The starting design is a nanobody that lies against thioredoxin from a Gammaproteobacteria bacterium, touching it with all three CDR loops and part of its framework. The structures and binding outcomes here are computed predictions, not assay measurements.

Target sequence: MPKISRFYSYAYKRLLFASIFFFAGYIATTNQENIGKKSIEEGDITIQHLLNNYSAFNLNYQAYEVKNKLGLSDIVGLKVSILFGTWCHDSLREVPRMLRILEAEGILPNQISLILLSLKKTEPNNRDKFFNIYKTPTFIFLMHDKEVGRIVERPLVSLEADLNNIFKRLKTYE

Starting nanobody: QVQLQESGGGLVQPGGSLRLSCAASGTDFRIPAMGWYRQAPGKERELVASILNPENIYYAESVEGRFTISRDNVKNTLYLQMNSLKPEDTAMYYCRDLLGPSWGQGTQVTVSS

Structure prediction before any mutation:
């Protein structure tokens, strides 16, 4: 699923700077490519880097109160991949909450993969294509070589309830 | 720390075949998602193929139908069968744990007459 991106925002911005003046056009093109100077980070990021460098994420992380244990620590080989954007309000809300829940469940940092996406919802290592990502955040739950569930954009009920539903079905599957 | 070791690269003529291998070691649990990337001189590294399991495989459009990715979970080994090779397939090929920081050292594939 290589791409079907309609990137009107970027095209429009380049057209706005298309008051191309022979000399200024060259400078404008260069400056337009540098417009993202406080640029959106993409690719792998550590939990520590996120919390230390994105204060709104850290604020929401500190504020969230985890209510119930789910028993995720009993799941052998659990990995959680989180694909999100620092620009995304749903990510700002849900990602810190998920991190607090996973921490409370004893899920270690090396079991959690944080992957930042561009405004186009892409990243340099194309894991957006591999996991078929169209919305942010997307939480993917993996056991060994199997995706056992995902939460896309926002939970249906709550993160805890959605997680419980995913993993209750696994525990009853024989 | 996950360790990844590629092998199987080499020089081959157009239309030829190669099979790449990547042995993974140094982990307490199975690596869930693995992939092959390649980087030609002067170009950015690109995803060639990736696999979670036989029902969840991705191929770049440029290699679909010619390349086949597979894995052996018992040996913790990733494979890439490359058929009908073209000069534009010339690149350093890298194995990767898609959900971790680990990359292999790379194995060179050169397709020339």
């Amino acid at each position: 699923m290589p791409k079907i991106s309609r990137f009107y925002s970027y095209a429009y911005k380049r057209l706005l700077f298309a008051s191309i003046f022979f000399f200024a056009g060259y400078i404008a093109t260069t400056n337009q490519e540098n417009i993202g100077k406080k640029s959106i980070e993409e690719g792998d990021i550590t939990i520590q880097h996120l919390l230390n460098n994105y204060s709104a994420f850290n604020l929401n992380y500190q504020a969230y109160e985890v209510k119930n244990k789910l028993g995720l620590s009993d799941i052998v080989g659990l990995k959680v991949s989180i694909l999100f954007g620092t620009w995304c309000h749903d990510s700002l809300r849900e990602v810190p909450r998920m991190l607090r829940i996973l921490e409370a469940e004893g899920i270690l940092p090396n079991q959690i993969s944080l992957i930042l996406l561009s405004l186009k919802k892409t990243e340099p290592n194309n894991r957006d294509k591999f996991f078929n990502i169209y919305k942010t955040p997307t939480f993917i739950f993996l056991m060994h070589d199997k995706e056992v569930g995902r939460i896309v954009e926002r939970p249906l009920v709550s993160l805890e309830a959605d997680l419980n539903n995913i993993f209750k079905r696994l525990k009853t599957y024989e | 720390q996950v360790q990844l070791q590629e092998s199987g690269g080499g020089l081959v003529q157009p239309g030829g075949s190669l099979r790449l291998s990547c042995a993974a070691s140094g982990t307490d649990f199975r690596i869930p998602a693995m992939g092959w990337y390649r980087q030609a001189p002067g170009k950015e590294r690109e995803l060639v193929a990736s696999i979670l399991n036989p029902e969840n495989i991705y191929y770049a459009e440029s290699v679909e139908g010619r390349f086949t990715i597979s894995r052996d979970n018992v040996k913790n080994t990733l494979y890439l069968q490359m058929n009908s090779l073209k000069p534009e397939d010339t690149a350093m090929y890298y194995c990767r744990d898609l959900l971790g920081p680990s990359w292999g050292q790379g194995t060179q594939v050169t397709v020339s007459s």

Residues are numbered sequentially along each chain, with no antibody scheme. The binder's Ala33, Ser50, Tyr58 and Leu98 gather around the target's helical Phe130, while its Pro32, Leu52 and Leu99 meet Leu142 on a target strand. Each variant is made from the best design so far, called the reference, and compared with it.

Problem: The binder's Leu98, in CDR3, rests on the target's Phe130 and hydrogen-bonds through its backbone to Arg127. Does the L98F variant gain or lose predicted affinity?

Solution: It loses a great deal, and no reliable pose emerges. The contacts do not explain why a ring fares badly in this setting.

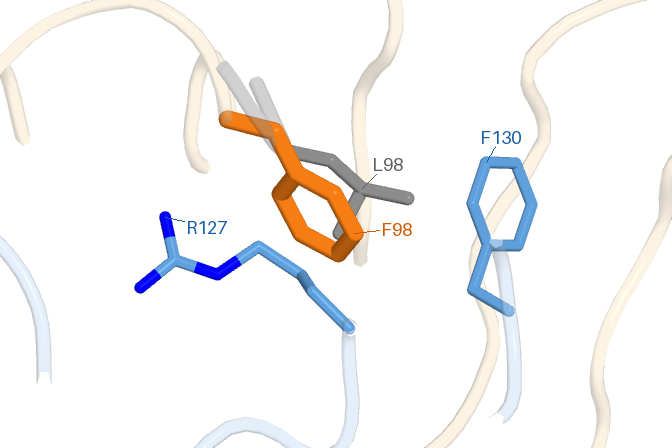
L98F beside Arg127 and Phe130, with the old side chain gray, the new one orange and target residues blue. Throughout, dashed lines are the polar contacts of just the one model drawn; only those that persist from model to model count as bonds in the text.

Problem: Pro32, in CDR1, lies against the target's Lys79 and Leu142. What is the modelled consequence of P32T?

Solution: Decline. The drop is large and the docking uncertain. Proline may supply both a nonpolar surface and a loop shape that threonine cannot.

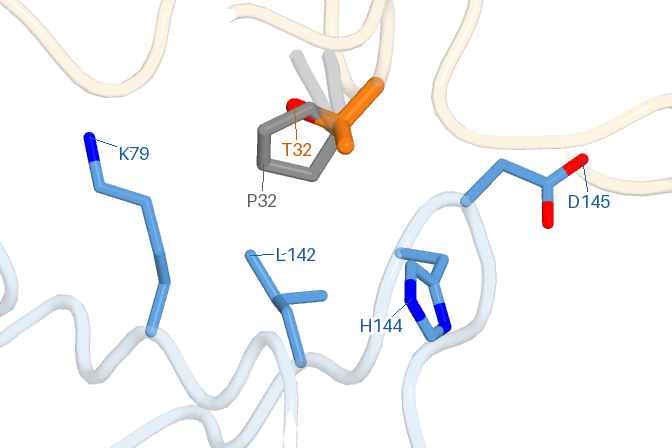
P32T near the target's Lys79 and Leu142.

Problem: Leu52, in CDR2, touches the target's Leu142, Asp145, Lys146 and Glu147. Arg96, in CDR3, forms a salt bridge with Asp44, hydrogen-bonds to Asn125 and sits near the like-charged Arg127. Does L52I/R96M help or harm predicted binding?

Solution: It harms it badly, leaving no dependable pose. This variant alone cannot show which swap is responsible.

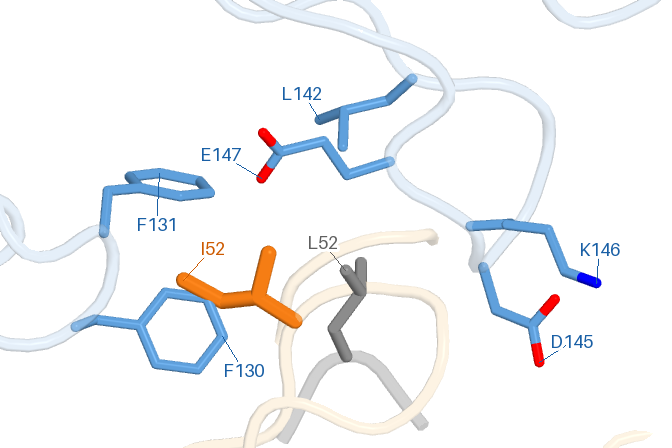
L52I near the target's Leu142, Asp145, Lys146 and Glu147.

Problem: Arg30, in CDR1, leans on the target's His144. Is R30W expected to improve or spoil binding?

Solution: It improves predicted binding and becomes the reference. Trp30 keeps the His144 contact, and the binder's Phe29 now reaches the target's Asn110. A broad, neutral ring probably suits this spot, near the target's Lys79, better than a positive charge.

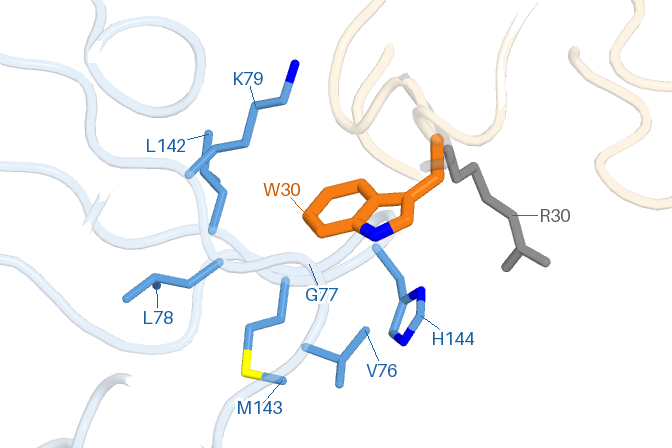
R30W beside the target's Lys79 and His144.

Problem: Trp30 touches the target's His144, and Pro32 its Lys79 and Leu142. Does W30R/P32K retain less predicted affinity than the reference?

Solution: Yes, far less, with no convincing pose. Arg30 merely restores the starting residue, so suspicion falls on Lys32, which would bring a positive charge toward Lys79.

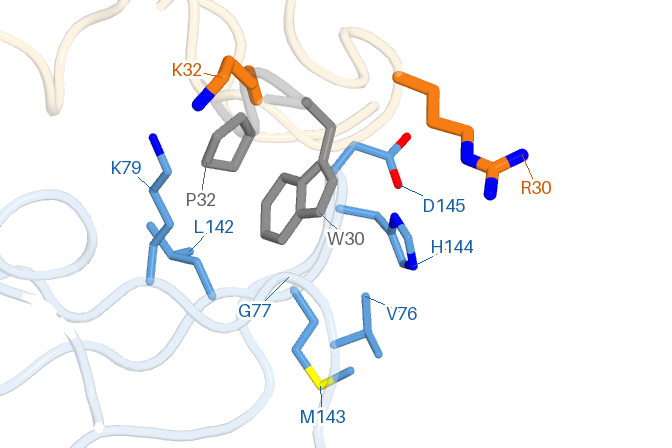
W30R/P32K near the target's Lys79, Leu142 and His144.

Problem: Leu52 meets the target's Leu142, Asp145 and Lys146, while Leu98 contacts Arg127 and Phe130. Does L52M/L98D gain or lose modelled affinity?

Solution: It loses heavily and cannot be placed reliably. Burying aspartate against Phe130 could be costly, though neither swap is tested alone.

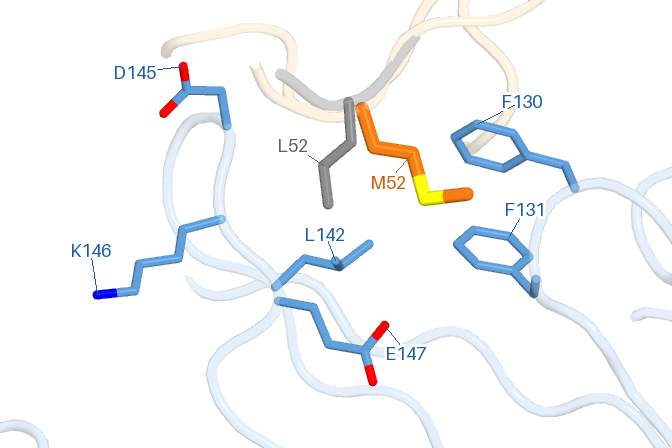
L52M near the target's Phe130, Leu142 and Lys146.

Problem: Ser50, in CDR2, sits against the target's Phe130. What verdict describes the predicted effect of S50E?

Solution: Decline. It is steep, and the pose is unresolved. Glutamate is probably too long and too charged to lie against that ring.

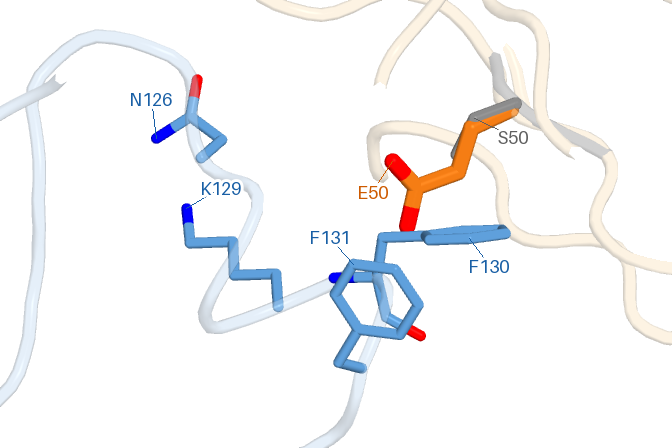
S50E near the target's Lys129 and Phe130.

Problem: Ala33, in CDR1, also touches the target's Phe130. Does A33M help or harm computed binding?

Solution: It harms it, although Met33 reaches Arg127 and Phe131 as well as Phe130. The binder's Asn56 gains Phe130, but Ser50 loses it, Leu47 leaves the target's Asn126, and Tyr37's hydrogen bond moves off the backbone of the target's Asn125 to its side chain. The extra bulk seems to displace its neighbours.

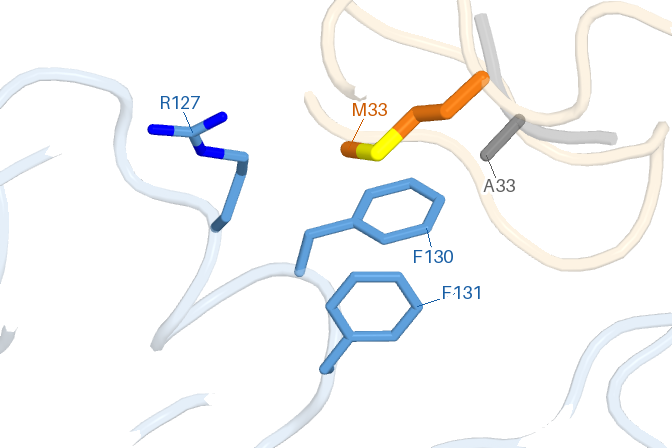
A33M beside the target's Arg127, Phe130 and Phe131.

Problem: Leu99, in CDR3, nestles against the target's Ser113, Phe131 and Leu142. Is L99A likely to improve or spoil binding?

Solution: It spoils predicted binding severely, and no trustworthy pose remains. Alanine presumably leaves this largely nonpolar hollow unfilled.

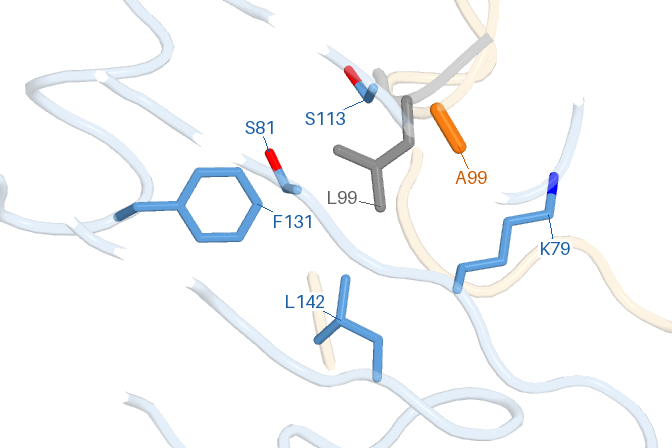
L99A near the target's Ser113, Phe131 and Leu142.

Problem: Pro32 rests on the target's Lys79 and Leu142. Does P32W retain less modelled affinity than the reference?

Solution: Yes, much less, and its placement is uncertain. With threonine also disfavored, and apparently lysine, proline's compact, rigid ring seems to be what matters.

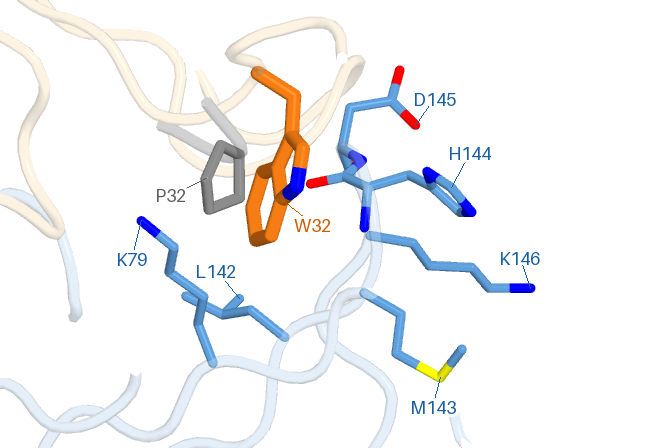
P32W near the target's Lys79, Leu142 and His144.

Problem: Trp30 lies against the target's His144. Does W30S gain or lose predicted affinity?

Solution: It loses sharply, with no settled pose. Serine probably offers too little surface to cover His144.

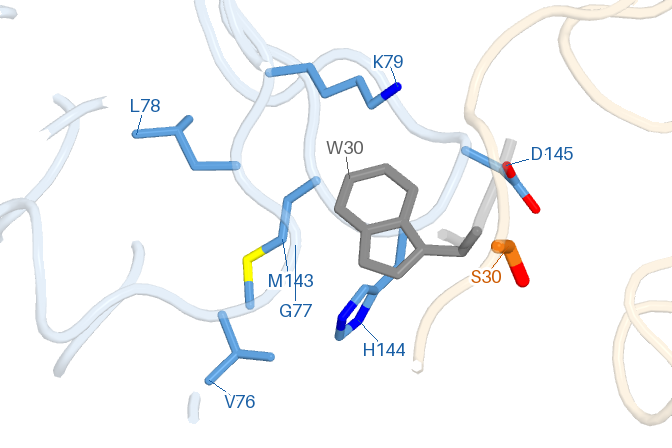
W30S near the target's Lys79 and His144.

Problem: W30Y puts a different ring at that same His144 contact. What is the modelled consequence?

Solution: Decline. The loss is large and the docking unreliable. Being aromatic is apparently not enough, and the contacts do not explain why tyrosine falls short where arginine holds a pose.

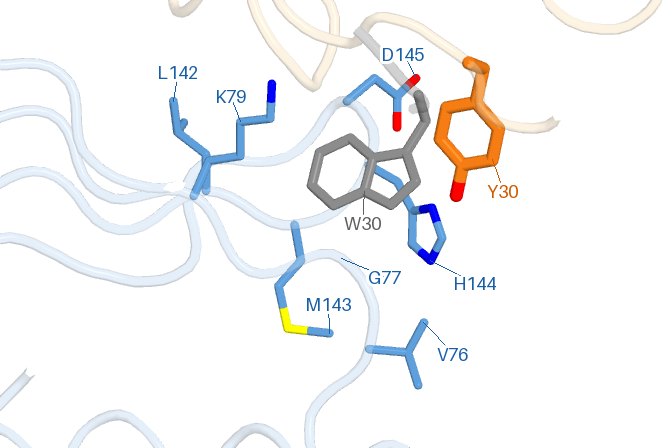
W30Y near the target's Gly77, Lys79 and His144.

Problem: Arg96 pairs with the target's Asp44 and lies close to its Arg127. Does R96M alone help or harm predicted binding?

Solution: It helps greatly, and the reference now carries R30W/R96M. Met96 and the framework's Trp103 settle on the target's Asn125, while the binder's Leu98 packs against Arg127 and its Pro101 against Asp44. Relief from repulsion by Arg127 probably outweighs the lost salt bridge. The L52I/R96M result may therefore reflect Ile52, though that variant also lacks Trp30.

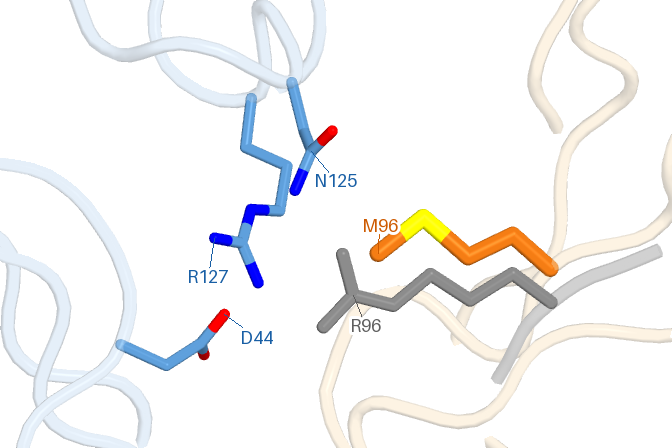
R96M beside the target's Asp44, Asn125 and Arg127.

Problem: Leu52 now touches the target's Phe130, Leu142, Asp145 and Lys146. Leu98 lies on Arg127 and Phe130, its backbone bonded to Arg127. Is L52M/L98F expected to improve or spoil binding?

Solution: It improves predicted binding, and both swaps join the reference. Those contacts persist, Met52 adds Glu147 and Phe98 adds Phe131. The binder's Asn56 gains Phe130, while Trp30 gives up Asp145 and a hydrogen bond to the His144 backbone. Fuller nonpolar packing may explain the gain, but neither swap can take the credit alone. Since L98F sets the starting design back, its effect seems to depend on the surrounding swaps.

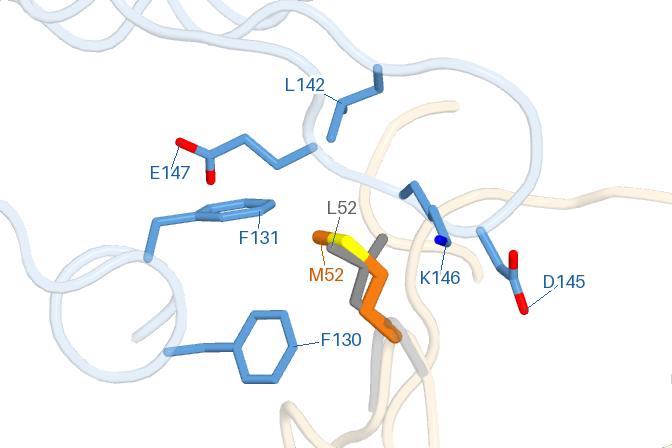
L52M beside the target's Phe130, Leu142 and Glu147.

Problem: Leu99 now contacts the target's Lys79, Ser81, Ser113 and Leu142. Does L99D retain less computed affinity than the reference?

Solution: Yes, far less, with no credible pose. Even with Lys79 nearby, this hollow seems to need a sizeable nonpolar side chain, as L99A also suggests.

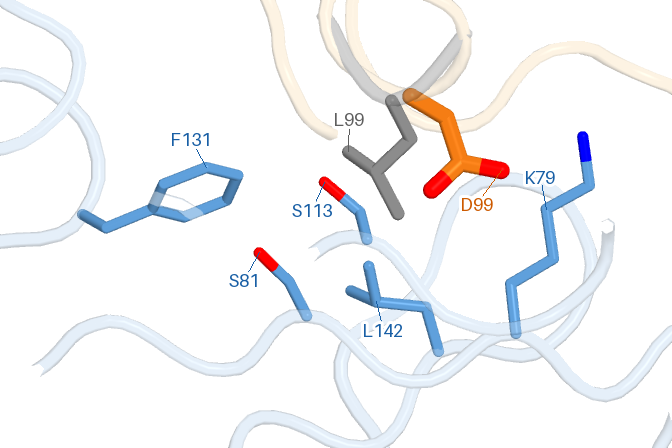
L99D near the target's Lys79, Ser113 and Leu142.

Problem: Met96 rests against the target's Asn125 and Arg127. Does M96W gain or lose predicted affinity?

Solution: It loses a lot, and the docking becomes doubtful. A wide, rigid ring may not fit where slender methionine does.

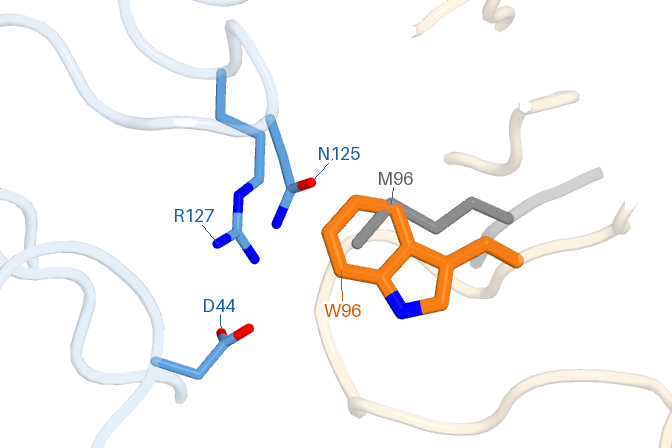
M96W near the target's Asp44, Asn125 and Arg127.

Problem: Trp30 now spans the target's Gly77, Lys79 and His144, and hydrogen-bonds to His144. What verdict gives the modelled consequence of W30V?

Solution: Decline. The fall is large, without a reliable pose. Valine probably lacks the reach, and its side chain cannot hydrogen-bond.

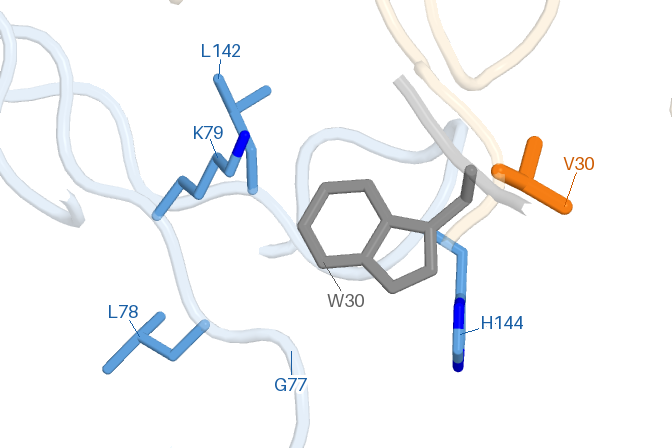
W30V near the target's Gly77, Lys79 and His144.

The best design overall is R30W/L52M/R96M/L98F, which has a confidently modelled interface and is predicted to bind far better than the start.

Final nanobody: QVQLQESGGGLVQPGGSLRLSCAASGTDFWIPAMGWYRQAPGKERELVASIMNPENIYYAESVEGRFTISRDNVKNTLYLQMNSLKPEDTAMYYCMDFLGPSWGQGTQVTVSS

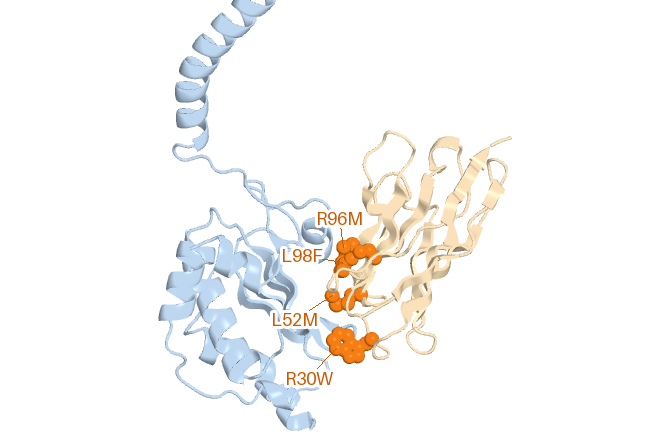
The whole final complex, with the target pale blue, the binder pale orange and side chains that differ from the start as orange spheres.

Against this target, the predictions favor uncharged side chains closely matched to the space around Phe130, Phe131 and Leu142. On the binder, that means small Ala33 and Ser50 against Phe130, rigid Pro32 by Lys79, and Leu99 filling the hollow beside Leu142. They favor tryptophan at position 30 to cover the target's His144, and slim, neutral methionine at 96 beside its Arg127. Met52 and Phe98 are supported only as a pair, with Trp30 and Met96 already present. Hydrogen bonds from the binder's Tyr37 to Asn125, and from its Asn53 and Asn73 to Asp145, border this core.

The predictions argue against positive charge near the target's Arg127 or Lys79, acidic residues at binder positions 50, 99 and probably 98, added bulk at 32, 33 or 96, and smaller side chains at 30 or 99.